Q: The target is the DUF1801 domain-containing protein from Dethiobacter alkaliphilus: MSKFETIDEYTQALDGWKLEAARKLDQLVLEVAPEAQRVMKWKQPTYEDHGLLCYFVAFKNHINFGFFRGTEIEDPNGLLEGSGDKMRHVKIKSTDDINDALKQLIAFALELNRNNNS

The starting antibody Fv, numbered sequentially along each chain (H: heavy, L: light), is: VH: QVQLQQSGAELAKPGASVNLSCKASGYTETGGIIHWVKQRPGQGLEWIGYIFANANVASYNQQFKDKATLTADKSSSTAYMQLSRLTYEDSSVYYCARGNVRSPSYGLAMAVWGTGTTVTVSS VL: DVLMTQIPLSLPVSLGDQASISCRSSQNLIKSNGKIELEWYLQKPGQSPKLLIYKVSNRFSGVPDRFSGSGSGTDFTLKISRVEAEDLGVYYCFQSSYAPFTFGSGTKLEIK

Predicted structure:
């Protein structure tokens, strides 16, 4: 059983800059993907639009904002980190990291999901 | 296949604004990435930016951020570029070009180009 | 910004000659995923540019096999093994590895 049942509950349990950042991330995802389903999966805020889109998870000193299909999206600003077969993430260290460059990554991920033919 | 139809030539005075359009035609194509490219008479190519047609999210070359505004209307499969506060330096041919999201192996390559719109800024 | 330097700026040839065009980037274009987004475009007189080569060495659909691209890192080359009249025009390299995306200055392939 997850400690939190909704993204709002997860977000409200954060404090300081991470609370503000989580709200800003949620807003940014919905600006790009207004029809995205907001769910808790794997104990973390998860967004779905024509499949798994993105997620975030808070740590002590940062938030990872992740992409389930991160190896398939273009990254012209060099934000993506990670070494797995499919997933990549952006390390959010402050609210300044929630910007137009991150918005572009979300848009790439959405285009990939909505144009998935395989 | 997919064609990009661009709006007709524009004649404008310094200080004015113009709106250029780029309509995708082709039954299987919704969304994608539309680039905009500038070419001054007798000169090379300059990348202005691109826009995601479905998400209406734009990315700009910083040199054009205060000159160009990119928008998209997915219901009409049309991308738009507004050029504001025109000067003589804005007299150019402006191309739209499509990045191919159906074949991600091409990356951001501009596989399909419009025929260009000539903008002439003259007093 | 990544500066793309093309040489030569003008390349006079006879039909049937081999041609070689160089493009150098001010930064290494290899991305963290190991890929390079480097393209070549041809603009014939009075026409829009057309894609020839993507990701350094892959010919776009319909491009004749006399065109070949090569290179890595900062140095890239487009070769035409036997120049035909339809190949005349201006060639541009373009990088889309790092924003803002940038074109080279162009190389005009023309008859001697």
């Amino acid at each position: 059983m997850s400690k939190f049942e909704t993204i709002d509950e997860y977000t409200q349990a954060l404090d300081g800059w991470k609370l503000e950042a989580a709200r800003k991330l949620d807003q940014l995802v919905l600006e790009v993907a207004p029809e995205a389903q907001r769910v808790m999966k794997w104990k973390q805020p998860t967004y779905e639009d024509h499949g798994l889109l993105c997620y975030f998870v808070a740590f002590k000193n940062h938030i990872n904002f992740g992409f389930f299909r991160g190896t398939e999206i273009e990254d012209p600003n060099g934000l993506l980190e990670g070494s797995g077969d499919k997933m990549r993430h952006v390390k959010i260290k402050s609210t300044d990291d929630i910007n137009d460059a991150l918005k572009q990554l979300i848009a790439f991920a959405l285009e990939l999901n909505r144009n998935n033919n395989s | 296949q997919v064609q990009l139809q661009q709006s007709g030539a524009e004649l404008a005075k310094p200080g004015a604004s113009v709106n250029l359009s780029c309509k995708a035609s082709g039954y299987t194509e919704t969304g994608g990435i539309i680039h905009w490219v500038k070419q001054r008479p007798g000169q090379g190519l300059e990348w202005i930016g691109y826009i995601f047609a479905n998400a209406n999210v734009a990315s700009y070359n910083q040199q054009f951020k205060d000159k160009a505004t990119l928008t998209a209307d997915k219901s009409s499969s049309t991308a738009y570029m507004q050029l504001s506060r025109l000067t003589y330096e804005d007299s150019s041919v402006y191309y739209c070009a499509r990045g191919n999201v159906r074949s991600p192996s091409y990356g951001l390559a501009m596989a399909v180009w419009g025929t260009g719109t000539t903008v002439t800024v003259s007093s | 910004d990544v500066l793309m330097t093309q040489i030569p700026l003008s390349l006079p040839v006879s039909l049937g000659d081999q041609a070689s065009i160089s493009c150098r980037s001010s930064q290494n274009l290899i991305k963290s995923n190991g890929k390079i987004e480097l393209e070549w475009y041809l603009q014939k007189p009075g026409q829009s540019p057309k894609l020839l080569i993507y990701k350094v060495s892959n010919r776009f659909s319909g491009v004749p096999d006399r065109f070949s691209g090569s290179g890595s890192g900062t140095d890239f080359t487009l070769k035409i093994s036997r120049v035909e009249a339809e190949d005349l025009g201006v060639y541009y390299c373009f990088q889309s590895s790092y924003a803002p995306f940038t074109f080279g200055s162009g190389t005009k392939l023309e008859i001697k």

A: All structures and binding outcomes here are computed, and none has experimental support.

Q: H:Thr30 has no steady target contact, and H:Gly31 grazes target Glu111. H:T30V + H:G31N: keep or toss?

A: Toss; predicted binding worsens. H:Val30 stays unengaged, and H:Asn31 only brushes target Glu111 and Arg114. Losing glycine's flexibility or threonine's hydroxyl may be the cost.

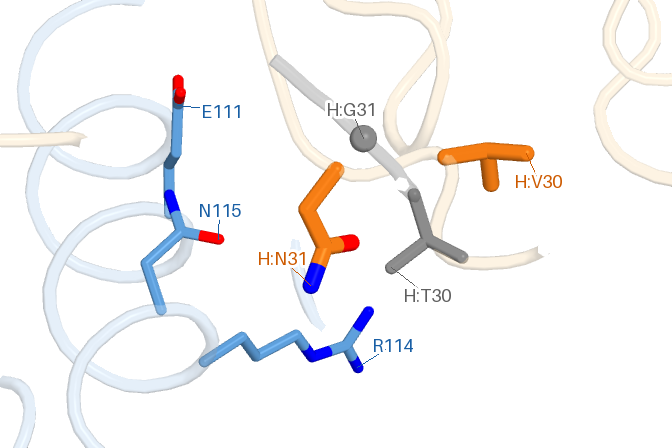
H:G31N + H:T30V near target Glu111, Arg114 and Asn115, with old side chains gray, new ones orange and target residues blue. Throughout, dashed lines are the polar contacts of just the one model drawn; the text follows the consensus of the predictions, so the two can differ.

Q: Neither H:Tyr106 nor H:Ala111, in CDR-H3, steadily touches the target. Is H:Y106V + H:A111D good or bad for binding?

A: Good, as predicted, and this becomes the reference. Neither new residue makes steady contact, so the effect is probably indirect. H:Ala55 gains a backbone hydrogen bond to target Lys103, and H:Val57 shifts from target Ala107 toward Asp100 and Gln104, while H:Gly32 and H:Ser59 lose hydrogen bonds.

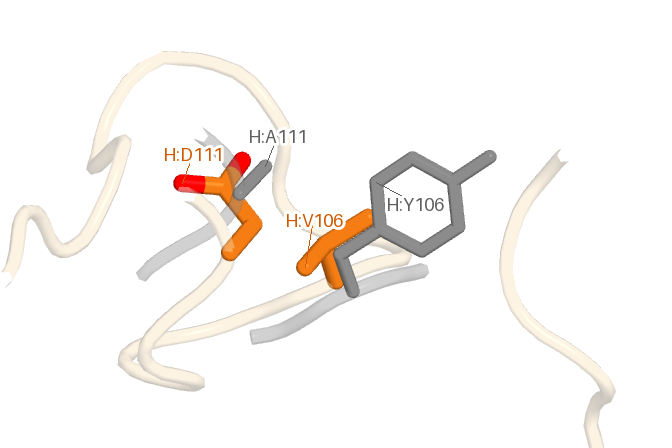
H:Y106V + H:A111D, with no target residue close enough to draw.

Q: H:Pro104 rests on target Leu112, and H:Leu108 on target Glu74 and Phe108. H:P104V + H:L108F: gain, loss or wash?

A: A predicted wash, so the reference stands. H:Val104 lets go of Leu112, while the larger H:Phe108 keeps leucine's partners and adds target Pro76. These changes may cancel.

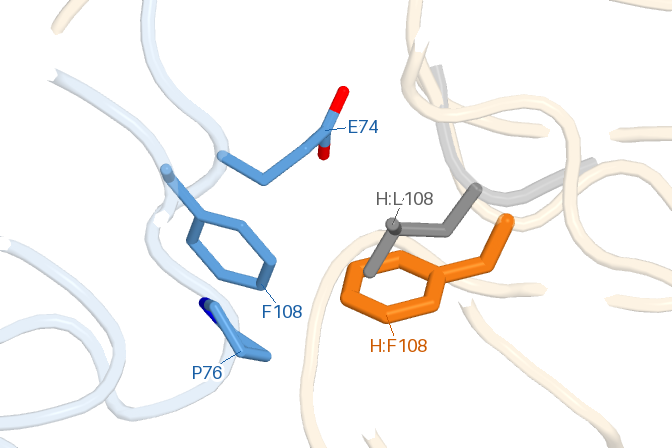
H:L108F with target Glu74, Pro76 and Phe108.

Q: L:Ser32 skims target Leu80 and Arg88, L:Lys35 skims Thr71, and L:Ser97 skims Asp75 and Pro76. L:Phe101 sits against that proline. What happens to affinity with L:S32D + L:K35H + L:S97D + L:F101N?

A: Predicted affinity falls sharply, and the pose shifts. Only L:Asp97 still touches the target, lightly. Likely costs are removing the aromatic ring from Pro76 and adding negative charge near an acidic loop.

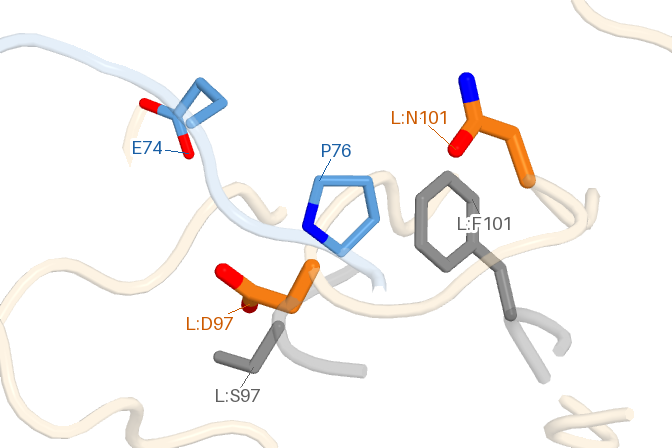
L:S97D + L:F101N with target Glu74 and Pro76.

Q: H:Asn56 lightly touches target Lys103, and H:Gly99 has no steady partner. Keep or toss H:N56D + H:G99S?

A: Keep; modelled binding improves, giving a new reference. H:Asp56 still only grazes Lys103, though their opposite charges may help. H:Ser99 remains out of contact, and H:Asn54 now nestles against target Glu111. Neither replacement can be credited alone.

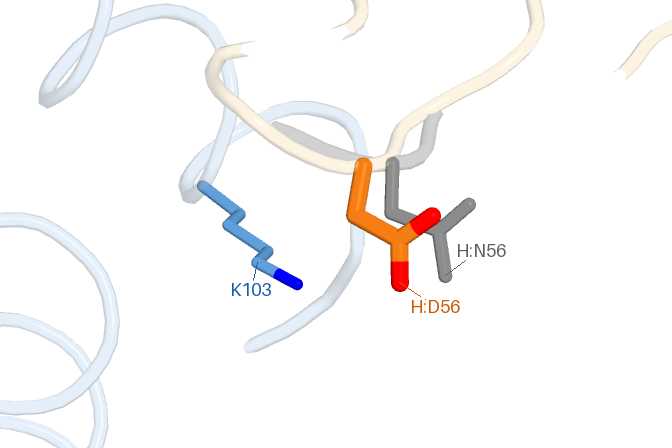
H:N56D beside target Lys103.

Q: H:Asn54 also hydrogen-bonds to Glu111, while H:Ser105 has no steady contact. Good or bad: H:N54S + H:S105D?

A: Neither, by prediction, and the reference is unchanged. H:Ser54 gives up the packing but keeps the hydrogen bond, suggesting that a small donor suffices. H:Asp105 finds no partner.

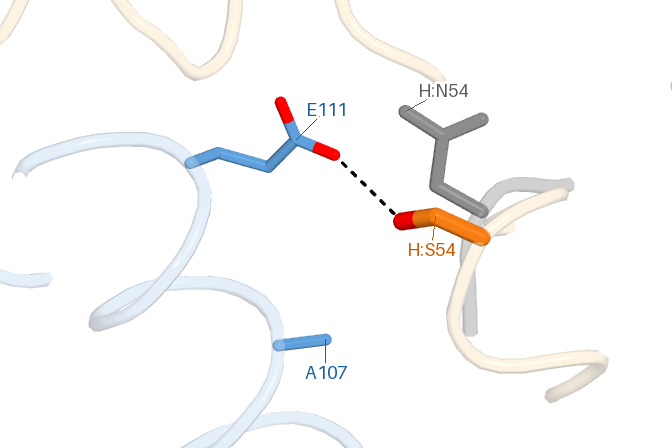
H:N54S with target Ala107 and Glu111.

Q: H:Phe52 covers target Gln104, Ala107, Phe108 and Glu111, and H:Ala55's backbone bonds to Lys103. L:Ser97 skims target Asp75 and Pro76, and L:Ala99 holds Pro76 through packing and a backbone bond. Gain, loss or wash for H:F52L + H:A55P + L:S97N + L:A99S?

A: A large predicted loss. H:Leu52 retains only Gln104. H:Pro55 leans on Lys103 and Ala107 but loses the hydrogen bond, and H:Asn54 releases Glu111. Both new light-chain residues keep the old contacts, so the damage probably lies in CDR-H2.

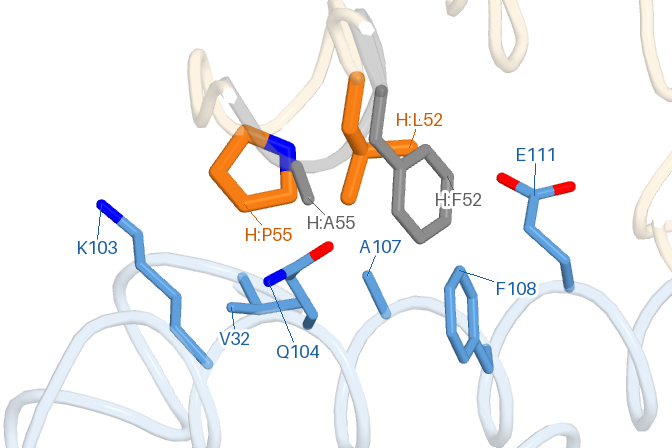
H:F52L + H:A55P with target Val32, Lys103, Gln104, Ala107, Phe108 and Glu111.

Q: H:Leu108 lies against target Glu74 and Phe108, and L:Ser32 brushes target Leu80 and Arg88. How does affinity respond to H:L108R + L:S32W?

A: Predicted affinity drops steeply. The binder has no reliable placement, so new contacts cannot be read. Arginine may suit a partly hydrophobic site poorly, or tryptophan may crowd the target loop.

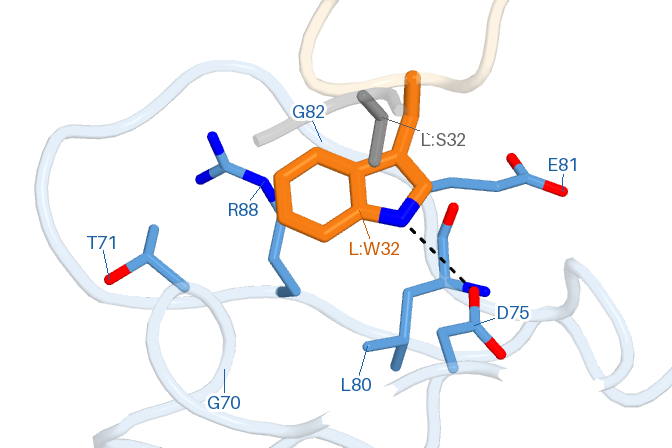
L:S32W with target Gly70, Thr71, Asp75, Leu80, Glu81, Gly82 and Arg88.

Q: H:Phe52 spans the target helix from Gln104 to Glu111, where H:Asn54 bonds. L:Ser32 grazes target Leu80 and Arg88, and L:Tyr98 grazes Pro76 and Gly78. H:F52L + H:N54T + L:S32P + L:Y98T: keep or toss?

A: Toss; computed binding worsens. H:Thr54 preserves the bond, but H:Leu52 no longer reaches Glu111. L:Pro32 disengages, L:Thr98 loses Gly78, and L:Lys31 releases target Asp75. Both chains seem to loosen their hold.

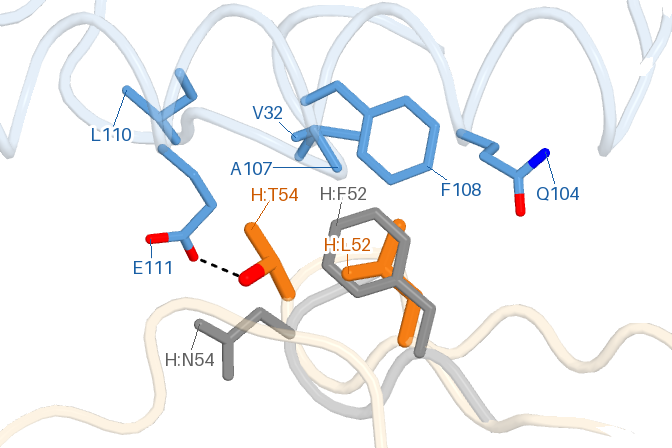
H:F52L + H:N54T with target Val32, Gln104, Ala107, Phe108, Leu110 and Glu111.

Q: H:Phe52 lies along that same helix, H:Asp56 skims target Lys103, and H:Gly107 skims Glu74. H:Leu108 meets target Glu74 and Phe108. Is H:F52L + H:D56P + H:G107S + H:L108W good or bad?

A: Bad, in the prediction. H:Trp108 adds a hydrogen bond to Glu74, H:Pro56 takes over the backbone bond to Lys103, and H:Ser107 loses contact. H:Leu52 keeps only target Phe108. Leucine repeatedly covers less helix than phenylalanine, a plausible cost, though it is never tried alone.

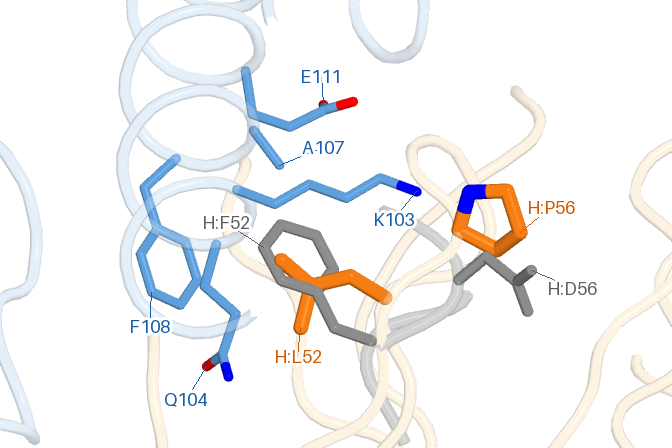
H:F52L + H:D56P with target Lys103, Gln104, Ala107, Phe108 and Glu111.

Q: L:Glu37 sits near the like-charged target Glu74, and L:Phe101 rests on Pro76. L:E37D + L:F101W: gain, loss or wash?

A: A predicted loss. L:Asp37 preserves the repulsion. L:Trp101 still meets Pro76, but L:Ala99 and L:Lys31 lose their hydrogen bonds to that loop's backbone, perhaps because the larger ring displaces it.

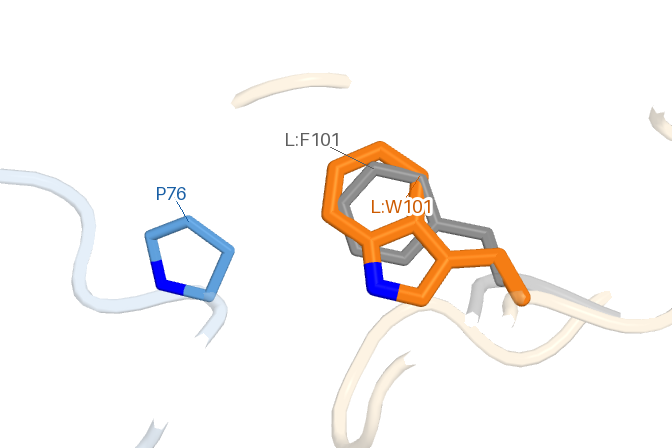
L:F101W against target Pro76.

Q: H:Gly32 has no steady contact, H:Ile33 leans on target Phe108, H:Asn54 packs and bonds with Glu111, and L:Glu37 lies near Glu74. What does H:G32Q + H:I33V + H:N54S + L:E37M do to affinity?

A: Predicted affinity rises, making this the reference. H:Gln32 is unengaged, and H:Val33 only grazes Phe108. H:Ser54 keeps its bond to Glu111, which now also bonds to H:Thr30 and the H:Gly31 backbone, though H:Phe52 covers less helix. Neutral L:Met37 brushes Glu74 without repelling it. The added bonds and relieved repulsion could both contribute.

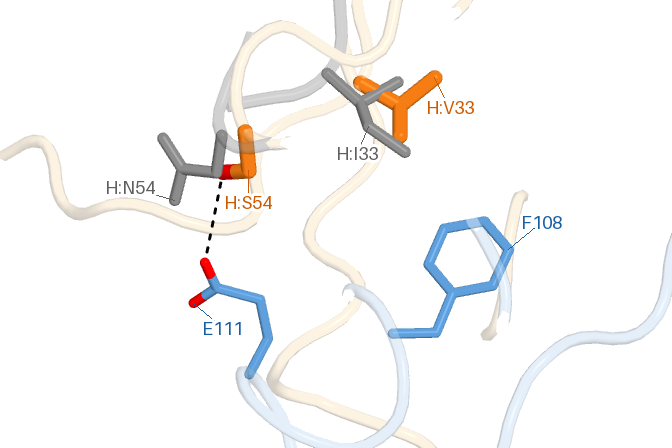
H:N54S + H:I33V with target Phe108 and Glu111.

Q: H:Thr30 now bonds to target Glu111, and H:Gly107 grazes Glu74. Keep or toss H:T30S + H:G107L?

A: Toss; binding is expected to worsen. H:Ser30 keeps the bond and H:Leu107 presses against Glu74, but L:Ser32 loses hydrogen bonds to target Leu80 and Arg88. The added bulk may nudge the light chain away.

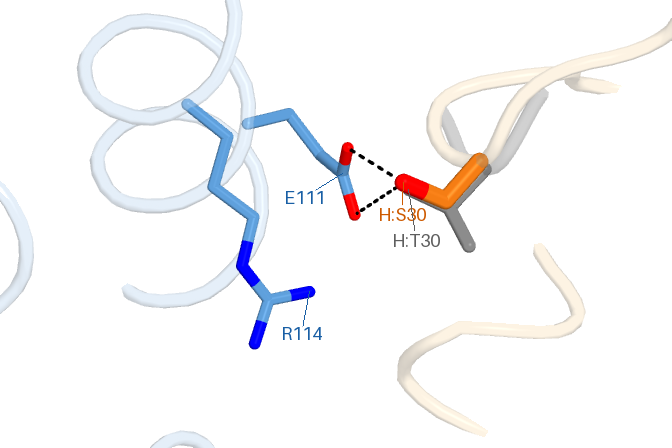
H:T30S with target Glu111 and Arg114.

Q: H:Ala55 bonds through its backbone to target Lys103 and rests on Gln104, while L:Tyr98 lies against target Gly78. Good or bad: H:A55S + L:Y98H?

A: Bad, as modelled. The pose shifts: H:Ser55 moves to target Val32, and L:His98 merely brushes Pro76. New backbone bonds to Glu111 apparently fail to offset those lost from H:Thr30 to Glu111 and H:Tyr50 to Gln104.

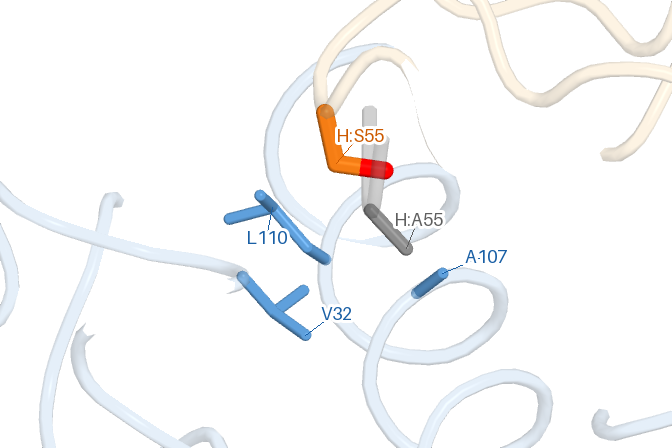
H:A55S, with the old binder overlaid on the new pose, near target Val32, Ala107 and Leu110.

Q: Which design comes out best?

A: The one carrying H:G32Q + H:I33V + H:N54S + H:N56D + H:G99S + H:Y106V + H:A111D + L:E37M. It has a confident modelled interface and is predicted to bind far better than the start: VH: QVQLQQSGAELAKPGASVNLSCKASGYTETGQVIHWVKQRPGQGLEWIGYIFASADVASYNQQFKDKATLTADKSSSTAYMQLSRLTYEDSSVYYCARSNVRSPSVGLAMDVWGTGTTVTVSS VL: DVLMTQIPLSLPVSLGDQASISCRSSQNLIKSNGKIMLEWYLQKPGQSPKLLIYKVSNRFSGVPDRFSGSGSGTDFTLKISRVEAEDLGVYYCFQSSYAPFTFGSGTKLEIK

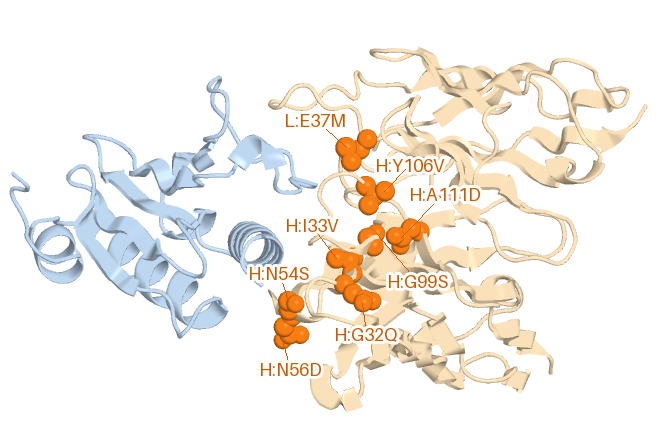
The final complex, with the target pale blue, the binder pale orange and side chains that differ from the start as orange spheres.

Q: What does this target want from a binder?

A: Along the target helix, the predictions favor hydrogen-bond donors around Glu111, supplied by H:Thr30, H:Ser54 and the H:Gly31 backbone, plus a salt bridge from H:Arg102. They favor aromatic H:Phe52 over target Ala107 and Phe108, with hydrophobic support from H:Val101 and, on target Leu112, H:Pro104. H:Tyr50's hydroxyl and the small H:Ala55 and H:Val57 hold the stretch around target Lys103 and Gln104.

At the target's acidic loop, they favor surrounding Pro76 with nonpolar H:Leu108, L:Ala99 and L:Phe101, and laying L:Tyr98 on Gly78. L:Lys31, L:Ser32 and L:Asn33 hydrogen-bond to the target backbone, and a neutral residue at L:37 appears to suit nearby Glu74.

They disfavor variants that shrink H:Phe52, replace H:Ala55, H:Gly107, L:Ser32, L:Tyr98 or L:Phe101, or add negative charge beside that loop. Every replacement comes with others, so these single-position preferences remain inferences.